Designing a minibinder against a Lokiarchaeota 4VR domain protein

An arginine sits on a helix of our target, offering a charged tip for salt bridges and a long stem for packing, with a stretch of largely hydrophobic surface beside it. The target is a 4-vinyl reductase (4VR) domain-containing protein from Candidatus Lokiarchaeota, and the binder is a 65-residue miniprotein.

Target sequence: MDRKLMEEMLTRMKLHLLKGEDIGNLKVGALFALGEQLSAIFYYVGHELGSKIEIENGPITEIGQIIAKFIEITQQYHLGEIIIDEQDNGHITFHLADCNSCKDLPVATPSDNSFCSFEAGVFAGIVERMSNKRCFAQELECRLQGRASHCQFMIVIPTD

Starting binder: MTRLEQLAVEFFRKYGYDYDDAEERKEEFKKYLKENGITDYTDEELASAQEQLDILTILGKIFKQ

Backbone model:
């Protein structure tokens, strides 16, 4: 992986998020031009971005404190409003009531493709940064699939 | 997507990342717009399409590695 290319990509995406700019059109154009296999690259970019977010304190072990900080950071990066659906020490399931990436895009024919793989990566990276544990996330429902009015995600936090 | 952003995607699909230099890519994209009869746009519209093109270029290079 060319580190300079990744750093430039992270800088541009971080700036868009901090400004609250809609990245949905950028993602649509990229998937159209390069194909849906790019979803893995989007997840990786998002995960790198989230894992490098500055936090002032060391690792957080209490799940409630992780969730509170996670919601705060998601708001700072304008990703959408987090609504927690389920939680335990190994999983956080939540949805975005107003996903910044897809809210203004037309609903497409339902499909198995995940449009929000970038956001899943960011969420996993943020929780990984806070917990110092290798986290994974995936999108469970996407508004663009036409079956739900929101985007739903699950973050997996490894337990010992 | 705006019309210019769509043309940026089309430009990238046709030429890929042949234009590594950002300023050269910007000028070649403007020539492409003219060839497609698009000459009436704001600086903001062009900047948005150029950002789309830059993102595509970076992602294309990452993807091919």
């Amino acid at each position: 992986m060319d580190r300079k290319l990744m750093e430039e990509m992270l800088t541009r995406m971080k700036l868009h998020l901090l400004k609250g700019e809609d990245i949905g059109n950028l993602k649509v154009g990229a998937l159209f031009a390069l194909g849906e296999q790019l979803s893995a690259i989007f997840y990786y970019v998002g995960h790198e971005l989230g894992s490098k977010i500055e936090i002032e304190n060391g690792p957080i072990t209490e799940i409630g404190q992780i969730i509170a900080k996670f919601i705060e950071i998601t708001q700072q990066y304008h990703l959408g409003e987090i609504i927690i659906d389920e939680q335990d020490n190994g999983h956080i399931t939540f949805h975005l009531a107003d996903c910044n990436s897809c809210k203004d895009l037309p609903v497409a024919t339902p499909s198995d493709n995940s449009f929000c793989s970038f956001e899943a990566g960011v969420f996993a990276g943020i929780v990984e940064r806070m917990s110092n544990k290798r986290c994974f996330a995936q999108e469970l429902e996407c508004r663009l699939q036409g079956r739900a009015s929101h985007c739903q995600f699950m973050i997996v936090i490894p337990t010992d | 997507m705006t019309r210019l952003e769509q043309l940026a995607v089309e430009f990238f699909r046709k030429y890929g990342y042949d234009y590594d230099d950002a300023e050269e890519r910007k000028e070649e994209f403007k020539k492409y717009l003219k060839e497609n009869g698009i000459t009436d746009y704001t600086d903001e519209e062009l900047a948005s399409a150029q950002e789309q093109l830059d993102i595509l270029t970076i992602l294309g290079k990452i993807f091919k590695q």

All structures here, and all verdicts on stronger, weaker or unchanged binding, come from computation rather than experiment.

At the start, the binder's third helix supplies most of the interface. Its E51 and D54 form salt bridges with that arginine, target R12, while its I55, L56, I58, L59, I62 and F63 make a hydrophobic face. Binder M1 and the first helix's V9, F12 and R13 cover the target between N25 and L34. Each step alters the working design, meaning the best one so far.

Step 1 makes two substitutions in the third helix, G60Y and K61V. The glycine only grazes target L34, and the lysine rests on target L5. Together they are predicted to diminish binding. The tyrosine reaches L34 and the valine keeps L5, but binder F12 loses target A33 and binder I62 loses L5, so accommodating the pair may disturb existing packing.

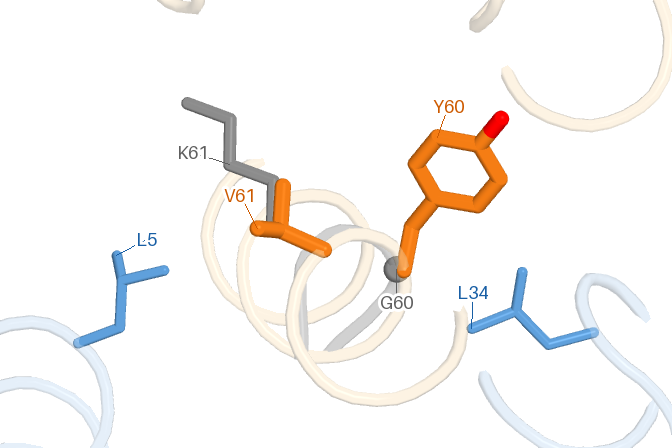
G60Y and K61V beside target L5 and L34, with old side chains gray, new ones orange and target residues blue. Here and below, any dashes link polar atoms that lie close in one sampled model; only those that persist from model to model count as bonds in the text.

Step 2 tries K61I with Q65K. K61 lies against target L5, and the terminal glutamine hydrogen-bonds to the backbone of target D2. Predicted binding diminishes. Isoleucine still meets L5, but K65 finds no lasting partner and binder I62 leaves target M1, which suggests a less securely held tail.

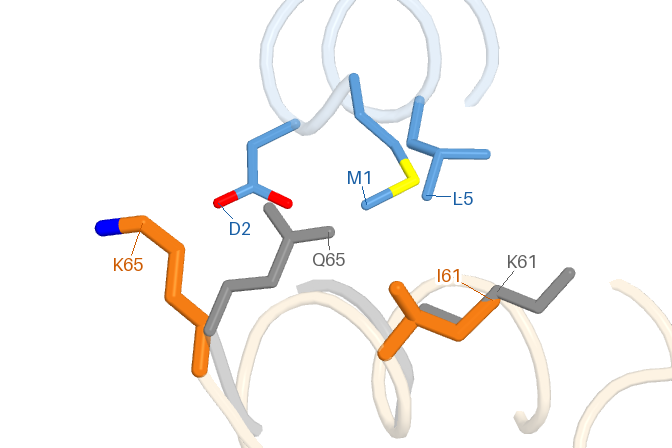
K61I and Q65K near target M1, D2 and L5.

In step 3, I62V trims one carbon from a side chain touching target M1, L5 and I41. This is predicted to diminish binding. Valine keeps those partners, yet binder Q65 loses its hydrogen bond to target D2. The shorter side chain may fill the space less snugly.

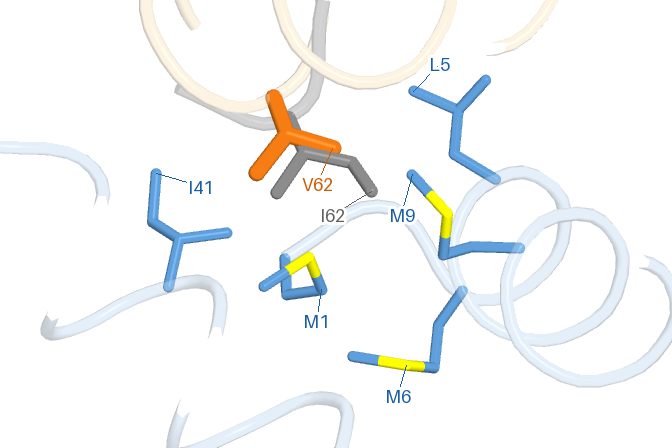
I62V among target M1, L5, M6, M9 and I41.

Step 4 combines M1Y and V9E. Binder M1 touches target N25 and G29, with a backbone hydrogen bond to N25, while V9 covers target G29 and F32. The pair is expected to diminish binding. Tyrosine retains only the packing against N25, glutamate hardly engages, and binder R13 loses its packing too. A charge probably suits this nonpolar patch poorly, though the tyrosine may share the blame.

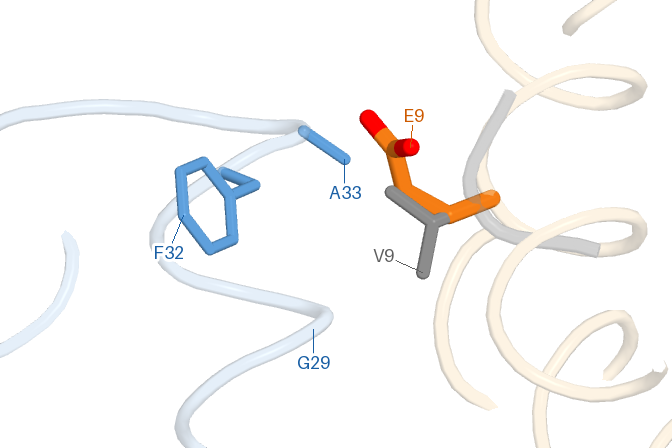
V9E facing target G29, F32 and A33.

Step 5, E51Q, neutralizes the glutamate that pairs with target R12 and both hydrogen-bonds to and leans on target H16. Binding is predicted to diminish. Glutamine keeps the hydrogen bond but cannot form the salt bridge, a likely cause. Next door, binder Q52 also lets go of target N25 and L26.

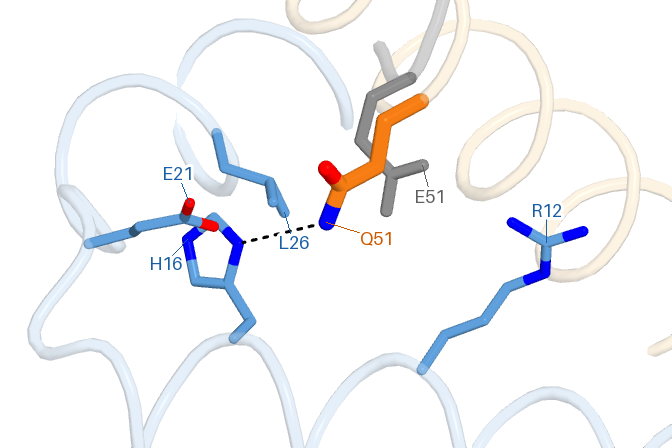
E51Q with target R12, H16, E21 and L26.

Step 6 makes both neighbors hydrophobic, through E51M and Q52L. E51 engages target R12 and H16, while Q52 touches target L26 and hydrogen-bonds to the backbone of N25. The change is predicted to diminish binding sharply. Methionine lies against R12, H16 and L26, and leucine against L26 and G29, but such packing apparently cannot replace the salt bridge and hydrogen bonds.

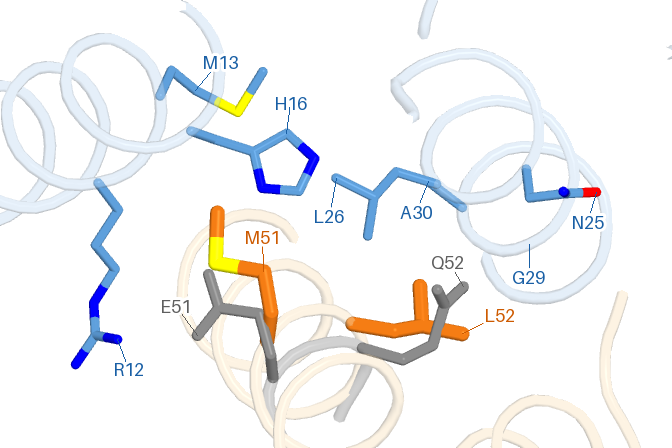
E51M and Q52L among target R12, H16, N25, L26 and G29.

In step 7, L59A cuts back a leucine that reaches target M9 and F42 from the middle of the hydrophobic face. Modelled binding diminishes. Alanine touches target L38 instead, and probably leaves a hollow where the leucine's branched end was.

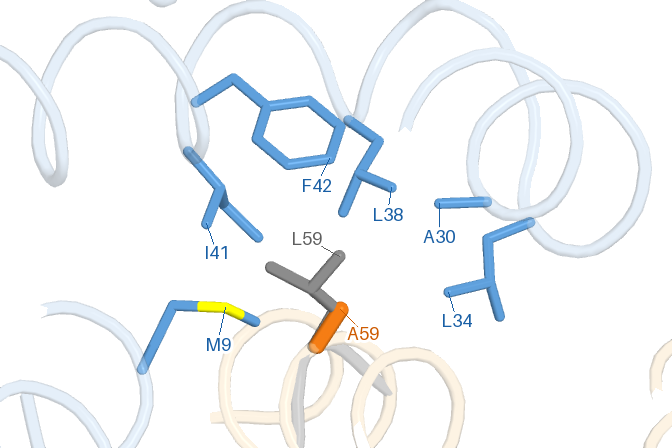
L59A surrounded by target M9, L34, L38, I41 and F42.

Step 8, I62W, puts a large ring in place of the isoleucine contacting target M1, L5 and I41. It is predicted to diminish binding. Tryptophan gains target M6 and V45 but gives up L5, and the distant bond from binder Q52 to target N25 disappears. Its bulk may nudge the whole helix.

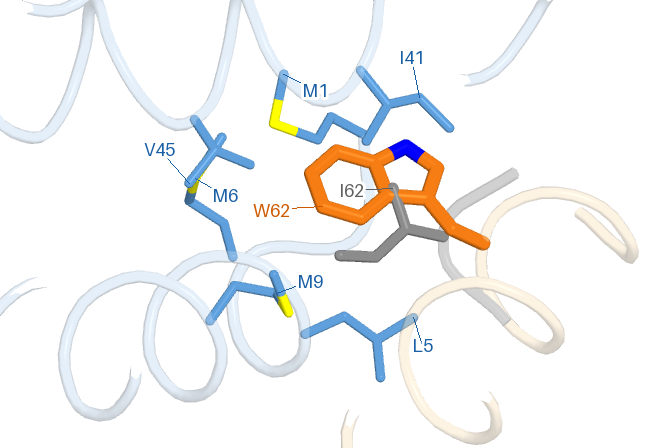
I62W among target M1, L5, M6, I41 and V45.

Step 9 pairs M1L with I58V. The methionine sits on target N25 and G29, the isoleucine on target E8, M9 and R12. The prediction is diminished binding. Leucine preserves the methionine's contacts, while valine trades R12 for target L5, and binder V9 and R13 both lose target F32. These shifts may explain the cost, but neither substitution can be singled out.

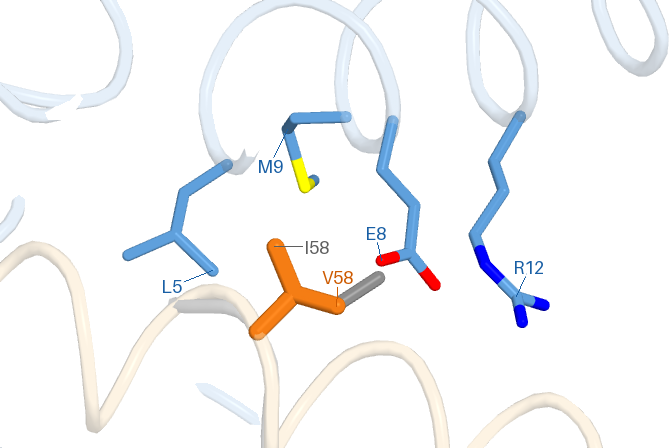
I58V beside target L5, E8, M9 and R12.

Step 10 brings R13K and E51D, both preserving charge. Binder R13 lies across target F32 and A33, and E51 holds target R12 and H16. These substitutions are predicted to diminish binding. Aspartate keeps the salt bridge and hydrogen bond but no longer packs against H16, and lysine retains only A33. Side-chain reach and shape seem to matter alongside charge.

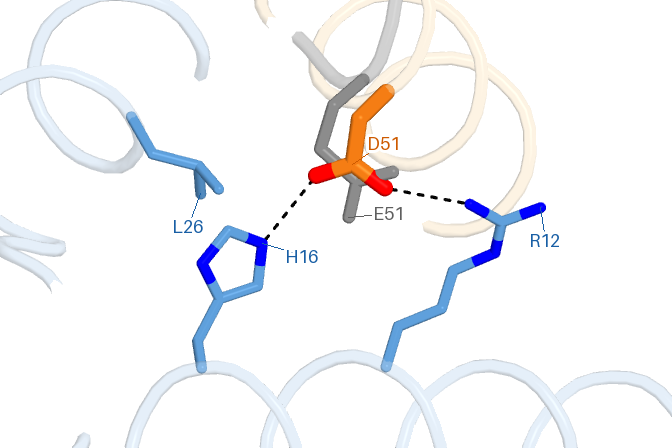
E51D with target R12, H16 and L26.

In step 11, L56I moves the branch point of a third-helix side chain whose only partner is target A30. This is predicted to boost binding. Isoleucine spans target G29, A30, A33 and L34, and binder V9, I62 and F63 pick up contacts as well. Glycine and alanine leave a helix surface low, and a side chain branching near its own backbone plausibly fits it more closely. L56I joins the working design.

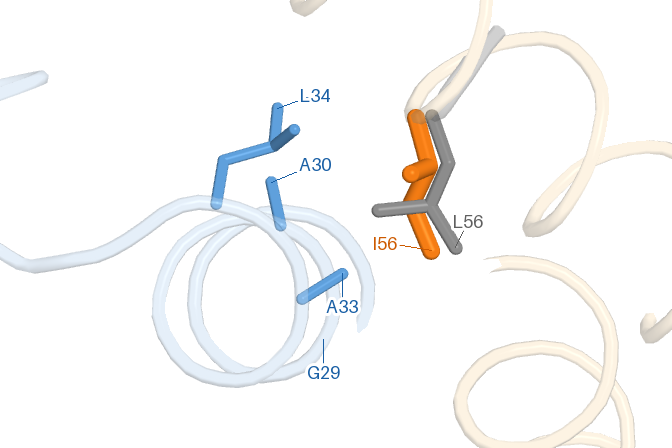
L56I against target G29, A30, A33 and L34.

Step 12, Y17L, changes a loop tyrosine that just brushes target L34. Predicted binding is about the same. Leucine makes no consistent target contact, so the position probably contributes little, and the working design keeps its tyrosine.

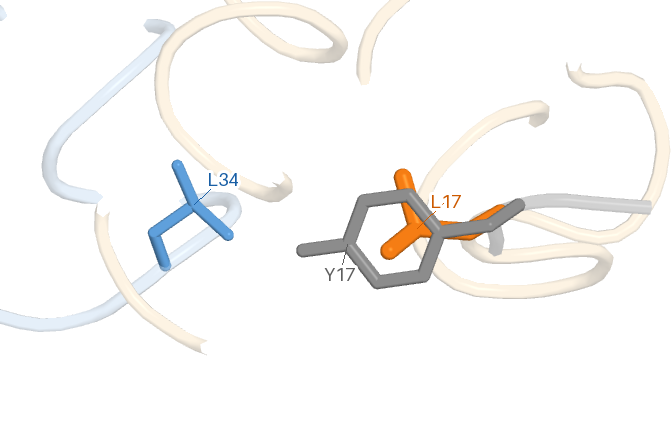
Y17L near target L34.

Step 13 introduces I58P and L59N. At this point I58 touches target L5, E8, M9 and R12, and L59 touches target M9 and F42. Binding is predicted to diminish greatly, and the binder cannot be placed reliably enough to read contacts. On general grounds, proline would disrupt the helix and asparagine would bring a polar group into hydrophobic surroundings.

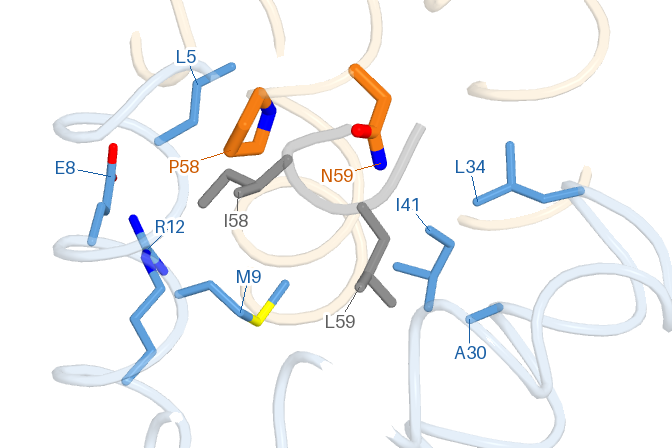
I58P and L59N, overlaid on the working design's pose, with target L5, E8, M9, R12 and I41.

Step 14 tries L59K and K61F, replacing the leucine on target M9 and F42 and the lysine on target L5. This is expected to diminish binding severely. No trustworthy bound arrangement emerges. Burying a charge at position 59 is a plausible cause, although the phenylalanine's effect cannot be separated out.

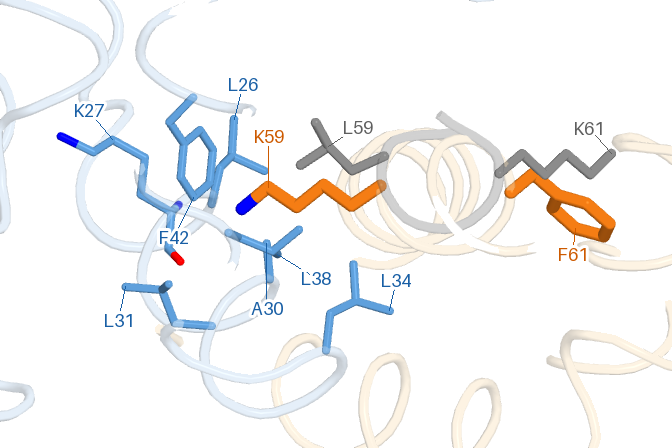
L59K and K61F, overlaid on the working design's pose, with target L26, A30, L34, L38 and F42.

Step 15 combines R13N and I56M. Binder R13 now hydrogen-bonds to the backbone of target F32 and touches A33, while I56 covers target G29, A30, A33 and L34. Computed binding diminishes. Asparagine scarcely reaches A33, the new methionine misses L34, and binder M1 shifts from target N25 and G29 to V28. Either substitution could be loosening the fit along this target helix.

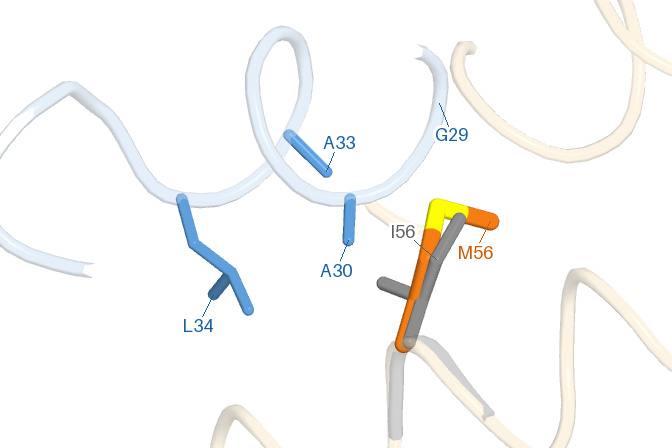
I56M against target G29, A30, A33 and L34.

In step 16, V9T accompanies L59A. The valine contacts target G29, F32 and A33, and the leucine target M9 and F42. The two are predicted to diminish binding. Threonine loses G29, and alanine only skims its neighbors. This agrees with step 7, where position 59 also seems to need more hydrophobic volume.

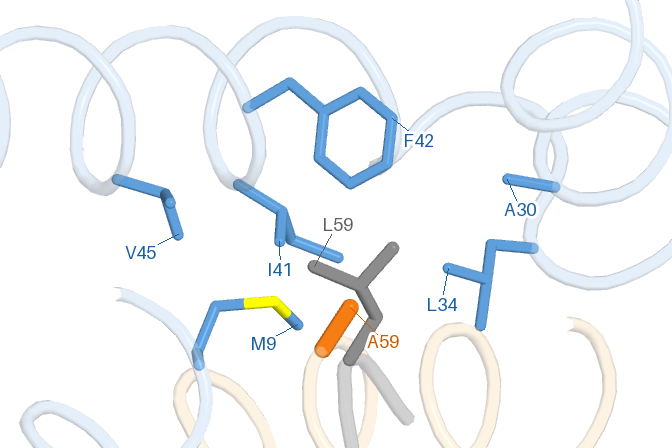
L59A surrounded by target M9, L34, I41 and F42.

Step 17 makes I62L and F63L near the end of the third helix. Here I62 touches target M1, L5, M6 and M9, and F63 touches target Q37, L38 and I41. The pair is predicted to boost binding. L62 keeps its predecessor's partners and adds I41, L63 holds L38 and I41 while releasing Q37, and binder L59 also reaches I41. The leucines may nest better around that target residue, though the credit belongs to the pair. Both enter the working design.

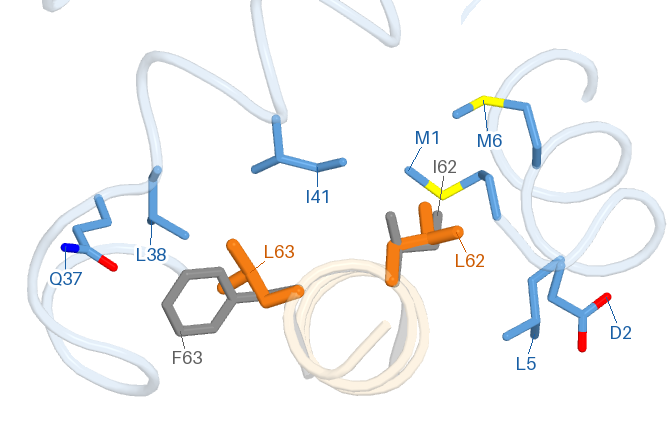
I62L and F63L among target M1, L5, M6, Q37, L38 and I41.

Step 18, D40E, lengthens a loop residue with no stable target partner. Predicted binding is essentially unchanged. Glutamate finds no partner either, which probably explains the result, although binder Q52 loses its bond to target N25. The substitution is not kept.

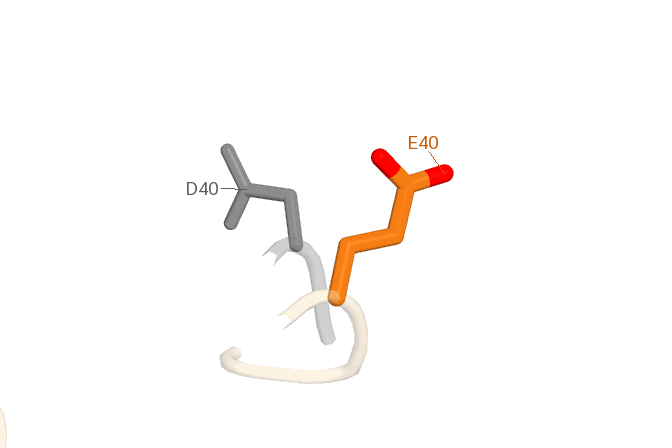
D40E, with no target residue close enough to show.

The best design overall carries L56I, I62L and F63L. It has a confidently modelled interface and is predicted to bind far better than the start.

Final binder: MTRLEQLAVEFFRKYGYDYDDAEERKEEFKKYLKENGITDYTDEELASAQEQLDIITILGKLLKQ

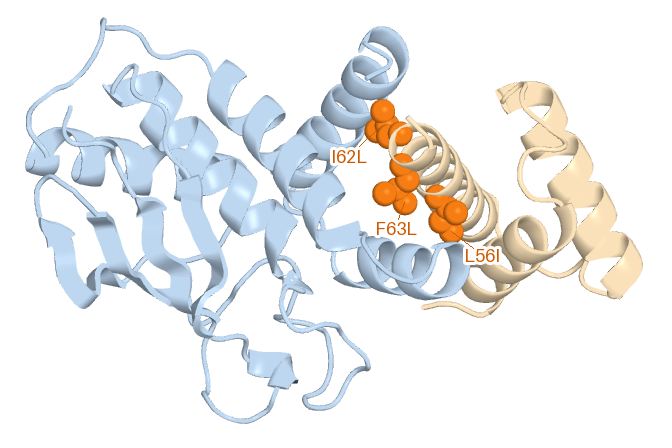
The final complex, with the target pale blue, the binder pale orange and the side chains changed by L56I, I62L and F63L as orange spheres.

The predictions favor a binder whose third helix presents closely fitted aliphatic side chains. Isoleucine at 56 suits the low surface around target G29, A30 and A33, while leucines at 59, 62 and 63 gather around target I41, and isoleucines at 55 and 58 cover target M9 and R12. Shape appears to count for more than bulk, since both valine and tryptophan fare worse than isoleucine at 62.

Beside that face, the favored design stays polar. Binder E51 and D54 pair with target R12, though D54 is never varied, and Q52 and Q65 hydrogen-bond to the target's backbone. Binder M1, V9, F12 and R13 add a supporting patch, while loop positions 17 and 40 seem indifferent to the changes tried. The predictions argue against shrinking L59 or neutralizing E51. Their largest penalties fall on paired substitutions that make 51 and 52 hydrophobic, or that put a polar or charged residue at 59 alongside proline at 58 or phenylalanine at 61.